The most distinctive residue of this site was a histidine, the second of a pair lying between the two cysteines of a metal-binding-type CxxC motif. The target was an HMA domain-containing protein from Micrococcaceae, and the binder was a helical minibinder of 94 residues.

Target sequence: MAVTLNVTGMTCHHCVSSVKEELGELDGVANISVELNTGGTSVVTFDAEATVTDEQIRGAIEEAGYETTELSRA

Starting design: SLEEKKKRALERKLRRIQAVLQEIEDLLNDPEAPFKHLQQIINLFAFADIEFRRAQILIDQLPLSDDVRGEIERIRERMRRNERNIRRFERIIQ

Co-folded model of the target and the binder:
Amino acid sequence: MAVTLNVTGMTCHHCVSSVKEELGELDGVANISVELNTGGTSVVTFDAEATVTDEQIRGAIEEAGYETTELSRA
Amino acid sequence: SLEEKKKRALERKLRRIQAVLQEIEDLLNDPEAPFKHLQQIINLFAFADIEFRRAQILIDQLPLSDDVRGEIERIRERMRRNERNIRRFERIIQ
Repeated sequence: MAVTLNVTGMTCHHCVSSVKEELGELDGVANISVELNTGGTSVVTFDAEATVTDEQIRGAIEEAGYETTELSRA
Repeated sequence: SLEEKKKRALERKLRRIQAVLQEIEDLLNDPEAPFKHLQQIINLFAFADIEFRRAQILIDQLPLSDDVRGEIERIRERMRRNERNIRRFERIIQ
């Protein structure tokens, strides 16, 4: 299942690496891609199994140090 | 467990801080890079500084050995060294 996040606070490629790393700690998450928009809203996409909750996803973004402003599932 | 998750999160943050500091040092050691990339170097250090403050929250919450605390202090010293070197180049250029 495809998930799309709008994330604010990301400023550089190290921010992208942090987000990928924290989402990658979740079992059932794969194919993580980030479209970095410095100074605005970045778009994070990935595949998630049904067992991966919205709370786990938002928690991973918070651990990386950023804010999820929107989460949608395909 | 929560403690293990926090320890792994701390390790990831410290690894990222060290990677960023290495990138700064590489740029500072290139004879032409500081003049061409000063703003990039400043931004990298700002990232490392913010990330270390996030790491400090975890450090305060965890039972860490003296050996691990010593490693953390060495990273803090490396950050201070990088900051001094960046300030020196700022004075020369600006």

All the structures and binding effects here were computed, and none was measured. The histidine was target H14, with a glutamate-rich surface nearby (E21, E22, E25 and E63). Every mutation was made in the binder and compared with the working design, meaning the best one up to that point.

## Trial 1: R15H/R16A

The computed verdict on R15H/R16A was strongly detrimental. Both arginines, on binder helix 1, had formed salt bridges with target E21, and R16 had also packed against target H14 and S17. The variant could not be placed on the target with confidence, perhaps because neither histidine nor alanine offered the same charge or reach.

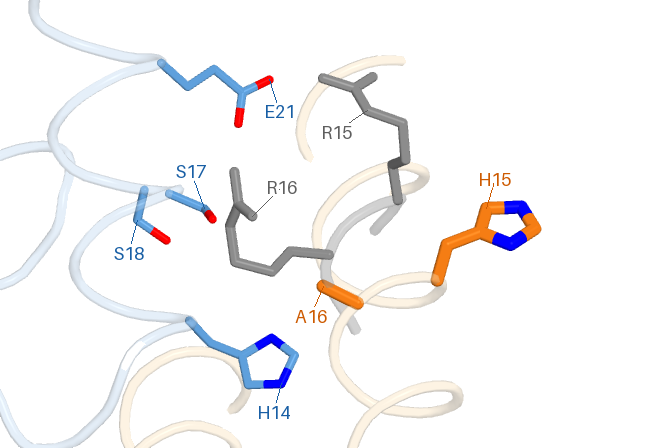
R15H/R16A near target H14, S17, S18 and E21, with old side chains in gray, new ones in orange and target residues in blue. Each close-up shows one of several predicted models, with close polar atoms joined by dashes; a bond that most other predictions lack is treated as absent in the text.

## Trial 2: R8Y/K13S

With R8Y/K13S, predicted binding deteriorated sharply. On helix 1, R8 had only grazed target E25, whereas K13 had engaged target E63 through a salt bridge and a hydrogen bond to its backbone. No reliable binding mode emerged. I suspected the lost lysine, though both mutations removed positive charge facing an acidic surface.

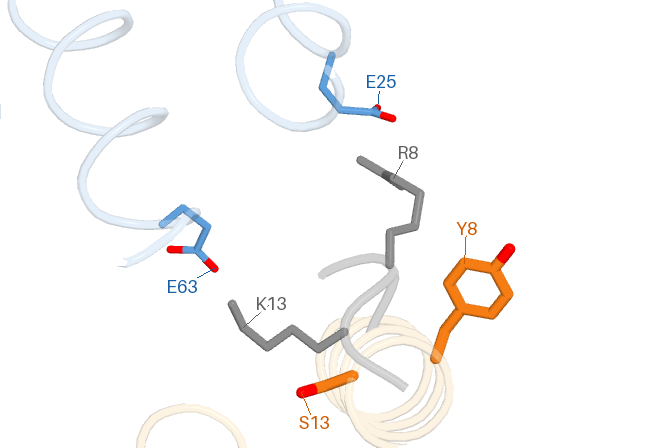
R8Y/K13S with target E25 and E63.

## Trial 3: F47G/E73R/I86R

For the binder carrying F47G/E73R/I86R, modelled association was favored, and this became the working design. F47 on helix 2 had rested against target C12, H14 and C15, while glycine only brushed target T11 and C15. Positions 73 and 86 on helix 3 made no lasting contact before or after.

Elsewhere, the binder's N43 backbone gained a hydrogen bond to target T11, and K13 gained a salt bridge to target E22 and packing on E63. R54 lost its bond to the target G65 backbone. Removing the ring may have let helix 2 settle closer, but the added positive charge could also have helped.

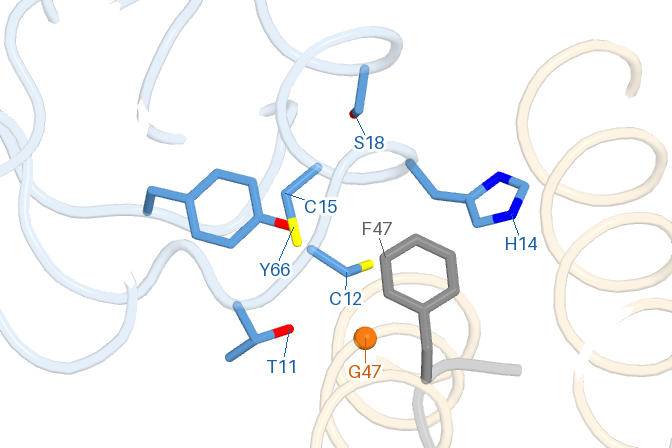
F47G with target T11, C12, H14 and C15.

## Trial 4: V20I/E51F

My read of the prediction for V20I/E51F was a gain in affinity, and both mutations were carried forward. Isoleucine on helix 1 packed against target H14 as valine had. On helix 2, F51 exchanged the glutamate's hydrogen bond to target S18 for packing on H14 and S18. Binder E23 gained contact with target H13, while K13 and R16 lost some packing. More nonpolar cover around the H14 ring seemed a reasonable explanation.

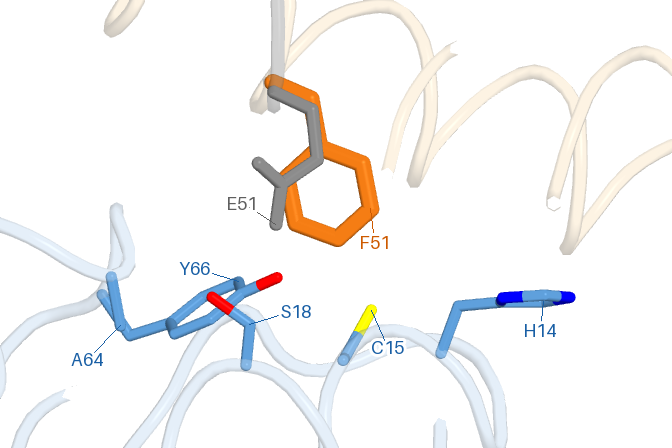
E51F with target H14, C15 and S18.

## Trial 5: K13R/R15Y

Once K13R/R15Y was made, the predicted interaction was badly undermined. K13 had bonded to target S18, E22 and the E63 backbone. Arginine kept that last bond but gave up the other two, pairing with E63's charge instead. Y15 lost the salt bridge to target E21, and binder R54 lost its own to E63, possibly through competition with R13. The working design stood.

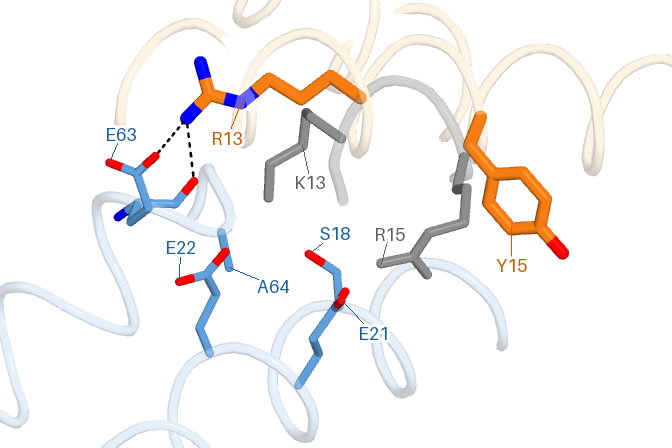
K13R/R15Y with target S18, E21, E22 and E63.

## Trial 6: R16D/A19L

R16D/A19L came out as strongly detrimental in the calculation. A salt bridge to target E21 gave way to an aspartate close to that same glutamate, which probably meant repulsion. Leucine, one turn along helix 1, touched target H14 no more than alanine had. Binder R12 also lost its hold on target E25.

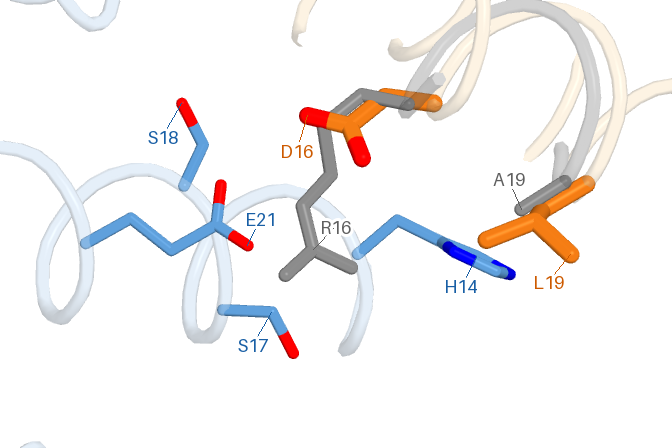
R16D/A19L with target H14, S17 and E21.

## Trial 7: N43K/I50L

With N43K/I50L, modelled binding fell far below the working design. N43 had packed on target T11 and hydrogen-bonded to it through the binder backbone, and lysine did neither. Leucine kept the isoleucine's contact with target Y66 but lost G65. Binder L44 and A46 also came away from target C12 and T11, suggesting that this stretch of helix 2 had lifted off the loop.

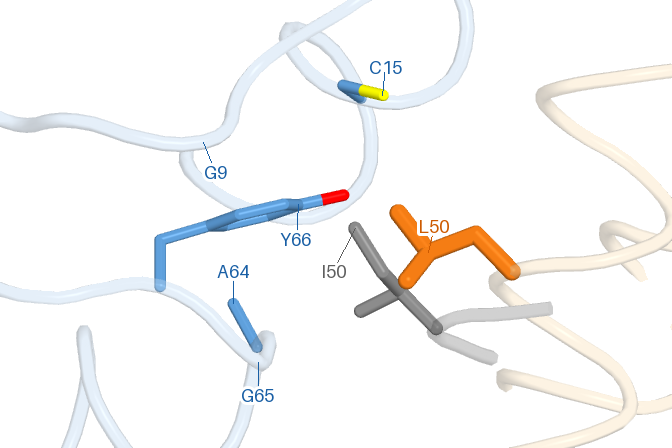
I50L with target G65 and Y66.

## Trial 8: A19G/N43S

For A19G/N43S, association was predicted to be strongly disfavored. S43 kept the backbone hydrogen bond to target T11 but lost the packing, and position 19 still only skimmed target H14. Such small contact changes hardly explained the drop. Glycine's poor helix propensity may have contributed.

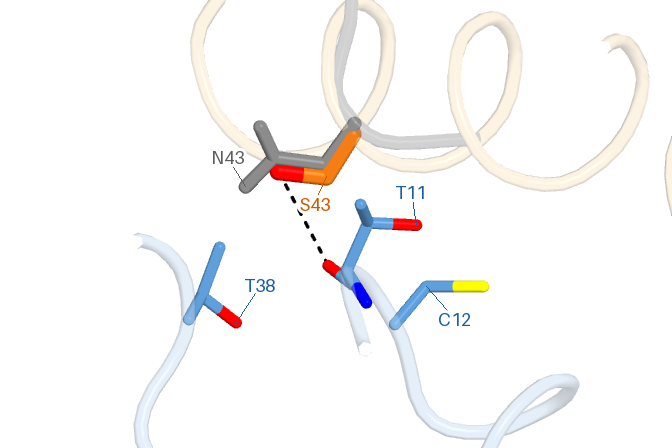
N43S with target T11, C12 and T38.

## Trial 9: A9K/R12K

I read the prediction for A9K/R12K as no real difference in affinity, so the working design stayed. A9 had hardly reached target E63, whereas K9 packed on it and formed salt bridges with target E22 and E25. K12 paired with target E21 and E25, where arginine had paired with E22 and E25. Binder K13 lost its bridge to E22, so the helix 1 charges seemed largely to have traded partners.

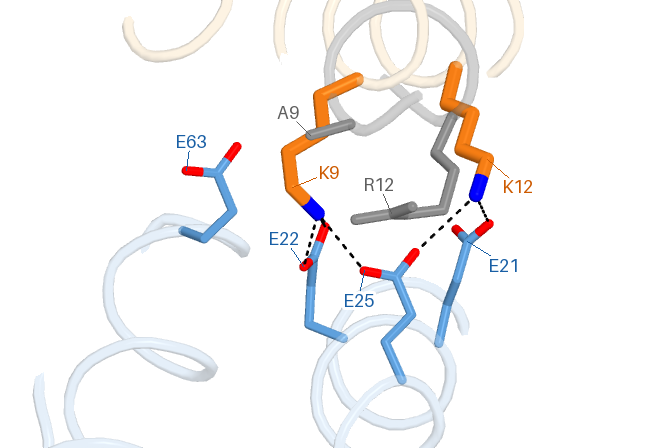
A9K/R12K with target E21, E22, E25 and E63.

## Trial 10: K13T/R54G

Once K13T/R54G was made, the computed interaction was severely weakened. K13 had bonded to target S18, E22 and E63. From helix 2, R54 had hydrogen-bonded to the target E62 and E63 backbone, packed on E62 and G65, and formed a salt bridge with E63. Neither short replacement held any steady contact, and a new bridge from binder R12 to target E21 apparently could not compensate.

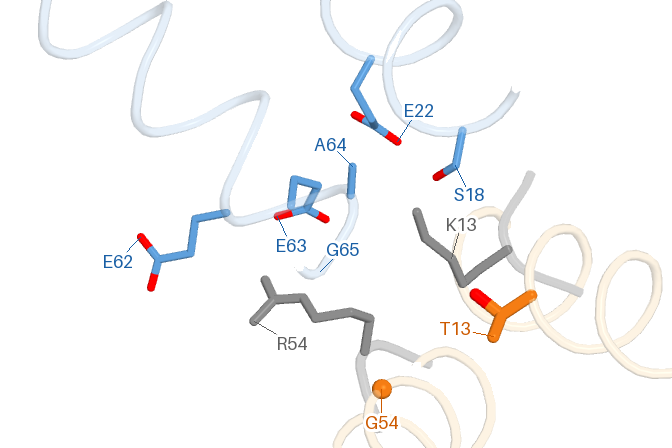
K13T/R54G with target S18, E22, E62, E63 and G65.

## Trial 11: F51M/R54K

The modelled verdict on F51M/R54K was inconsequential, and it was not adopted. Methionine still packed on target H14, though no longer on S18. Lysine kept the bond to the target E62 backbone and packed on E63 and G65, without the salt bridge. A sizeable hydrophobe at 51 and a long cation at 54 appeared to be enough.

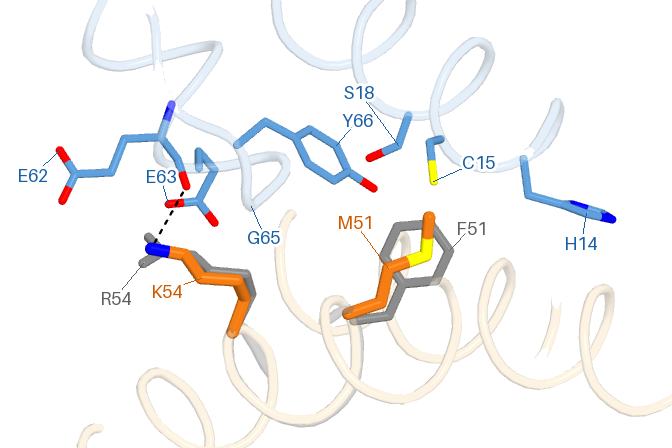
F51M/R54K with target H14, S18, E62, E63 and G65.

## Trial 12: R12H/L58W

With R12H/L58W, predicted binding declined from the working design. R12 had packed along target E21 and E25 and formed salt bridges with E22 and E25. The shorter, mostly neutral histidine only hydrogen-bonded to E21, which was the likelier cause. Tryptophan on helix 2 stayed as marginal to target E63 as leucine had been.

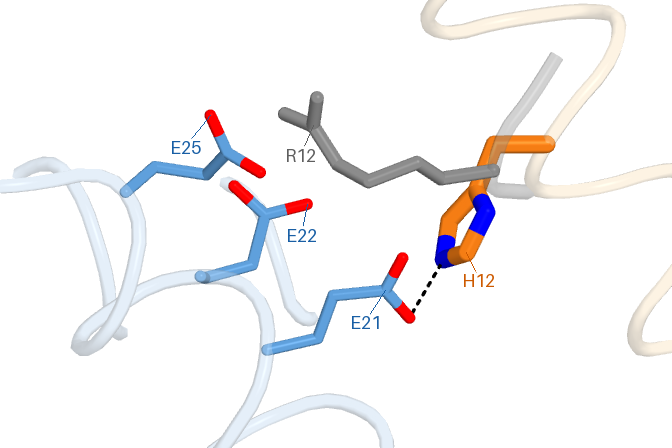
R12H with target E21, E22 and E25.

## Trial 13: R16Y/I20A/L44N

For the binder carrying R16Y/I20A/L44N, computed association was disfavored. Y16 packed on target S17, S18 and E21, with a hydrogen bond to E21 in place of the salt bridge. A20 nearly lost touch with target H14, and N44 exchanged packing on target C12 for a hydrogen bond to H14. Losing nonpolar contact around the cysteine motif may have outweighed anything the tyrosine offered.

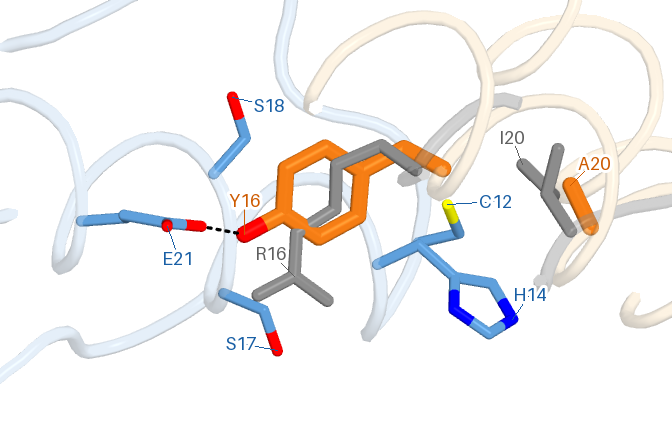
R16Y/I20A with target H14, S17, S18 and E21.

## Trial 14: R12Q/L44A/R53E

My read of the modelling for R12Q/L44A/R53E was a large loss in affinity. The mutations removed the cation serving target E22 and E25, shortened the side chain that had covered target C12, and reversed a helix 2 charge at the edge of target G65. No dependable complex was predicted, and the damage could not be pinned on any one change.

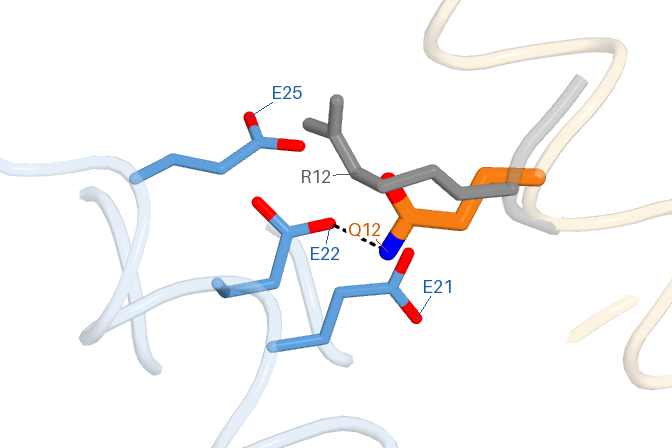
R12Q with target E21, E22 and E25.

## Trial 15: R16N/Q40Y

Once R16N/Q40Y was made, the predicted interaction was strengthened, giving a new working design. N16 replaced the arginine's packing on target S17 and salt bridge to E21 with hydrogen bonds to S18 and E21. On helix 2, Q40 had made no steady contact, but tyrosine packed on target H13 and hydrogen-bonded to it.

Binder K13 gained a bond to the target A64 backbone and lost its bridge to E22, while E23 lost packing on target H13 and R54 lost its bond to the E62 backbone. Either mutation could have driven the gain, but position 16 evidently did not need a charge in this setting.

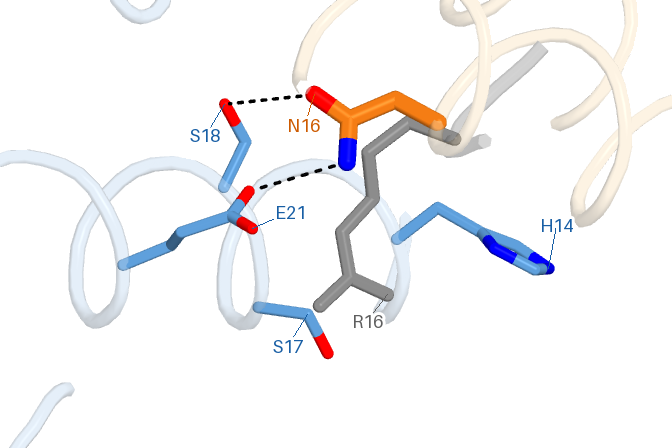
R16N with target H14, S17, S18 and E21.

## Trial 16: A46S/G47F

A46S/G47F was computed to be strongly detrimental. A46 had packed on target T11, and the G47 backbone had hydrogen-bonded to it. With serine and the restored phenylalanine, the binder found no convincing placement. That fitted the idea from trial 3 that helix 2 needed room here, although this time F51 was also nearby and the serine's effect was not separated.

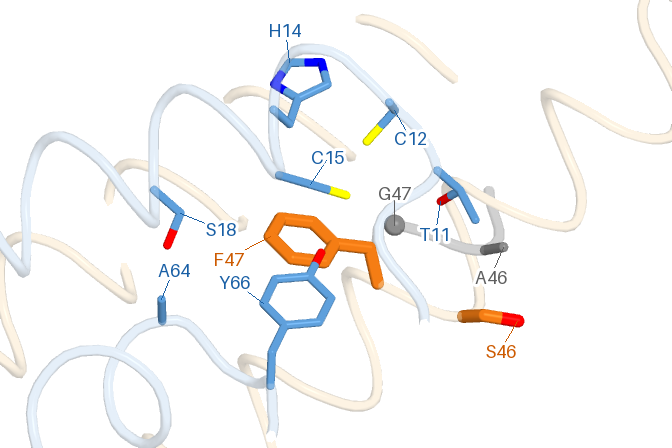
A46S/G47F with target T11, C12, H14 and C15.

## Trial 17: L38P/I50T

With L38P/I50T, predicted binding improved over the working design, and both mutations were kept. Position 38 on helix 2 had no steady target contact as either residue, and threonine packed on target G65 and Y66 as isoleucine had. The contacts did not explain the gain. Threonine shares isoleucine's beta-branching, which the leucine in trial 7 lacked, so shape may have mattered at 50.

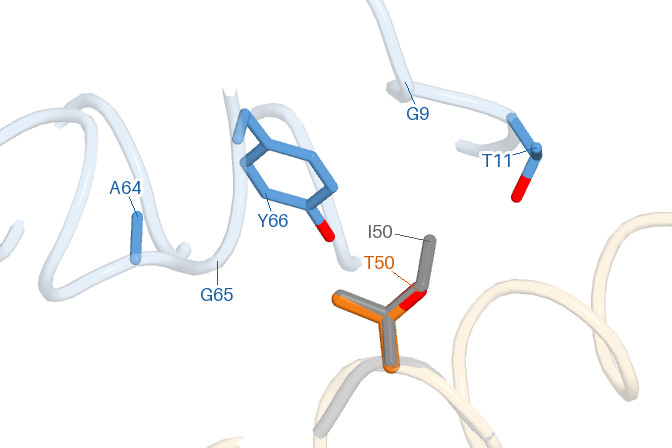
I50T with target A64, G65 and Y66.

## The final design

The design from trial 17 was the best overall, with a confidently modelled interface and predicted binding far better than the start. It carried R16N, V20I, L38P, Q40Y, F47G, I50T, E51F, E73R and I86R.

Final sequence: SLEEKKKRALERKLRNIQAILQEIEDLLNDPEAPFKHPQYIINLFAGADTFFRRAQILIDQLPLSDDVRGEIRRIRERMRRNERNRRRFERIIQ

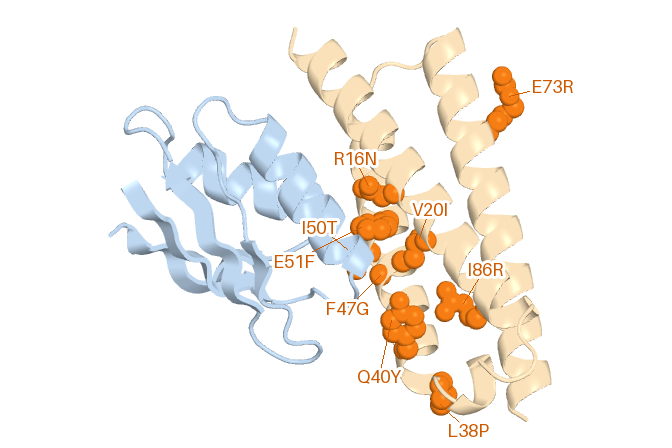
The final complex, with the target in pale blue, the binder in pale orange and side chains that differ from the start as orange spheres.

## What this target wanted

No mutation was tested alone, so these preferences were inferred from combinations. Around the cysteine motif, the predictions favored nonpolar cover: binder I20 and phenylalanine or methionine at 51 against target H14, and L44 against target C12. Binder E23 hydrogen-bonded to both target histidines, and Y40 to H13. Beside target T11 they favored a close-lying helix with N43, A46 and G47, and against target G65 and Y66 a beta-branched residue at 50.

On the acidic surface, they favored arginine or lysine at binder position 12 for target E25 and its neighbors, and at 54 for the region around target E63. Lysine was preferred at 13, arginine at 15 was best left alone, and a neutral asparagine at 16 suited target S18 and E21.

The changes to avoid, by these predictions, were an acid next to target E21, short or uncharged replacements at binder positions 12, 13 and 54, bulk at 47, and trimming the hydrophobes at 20 and 44.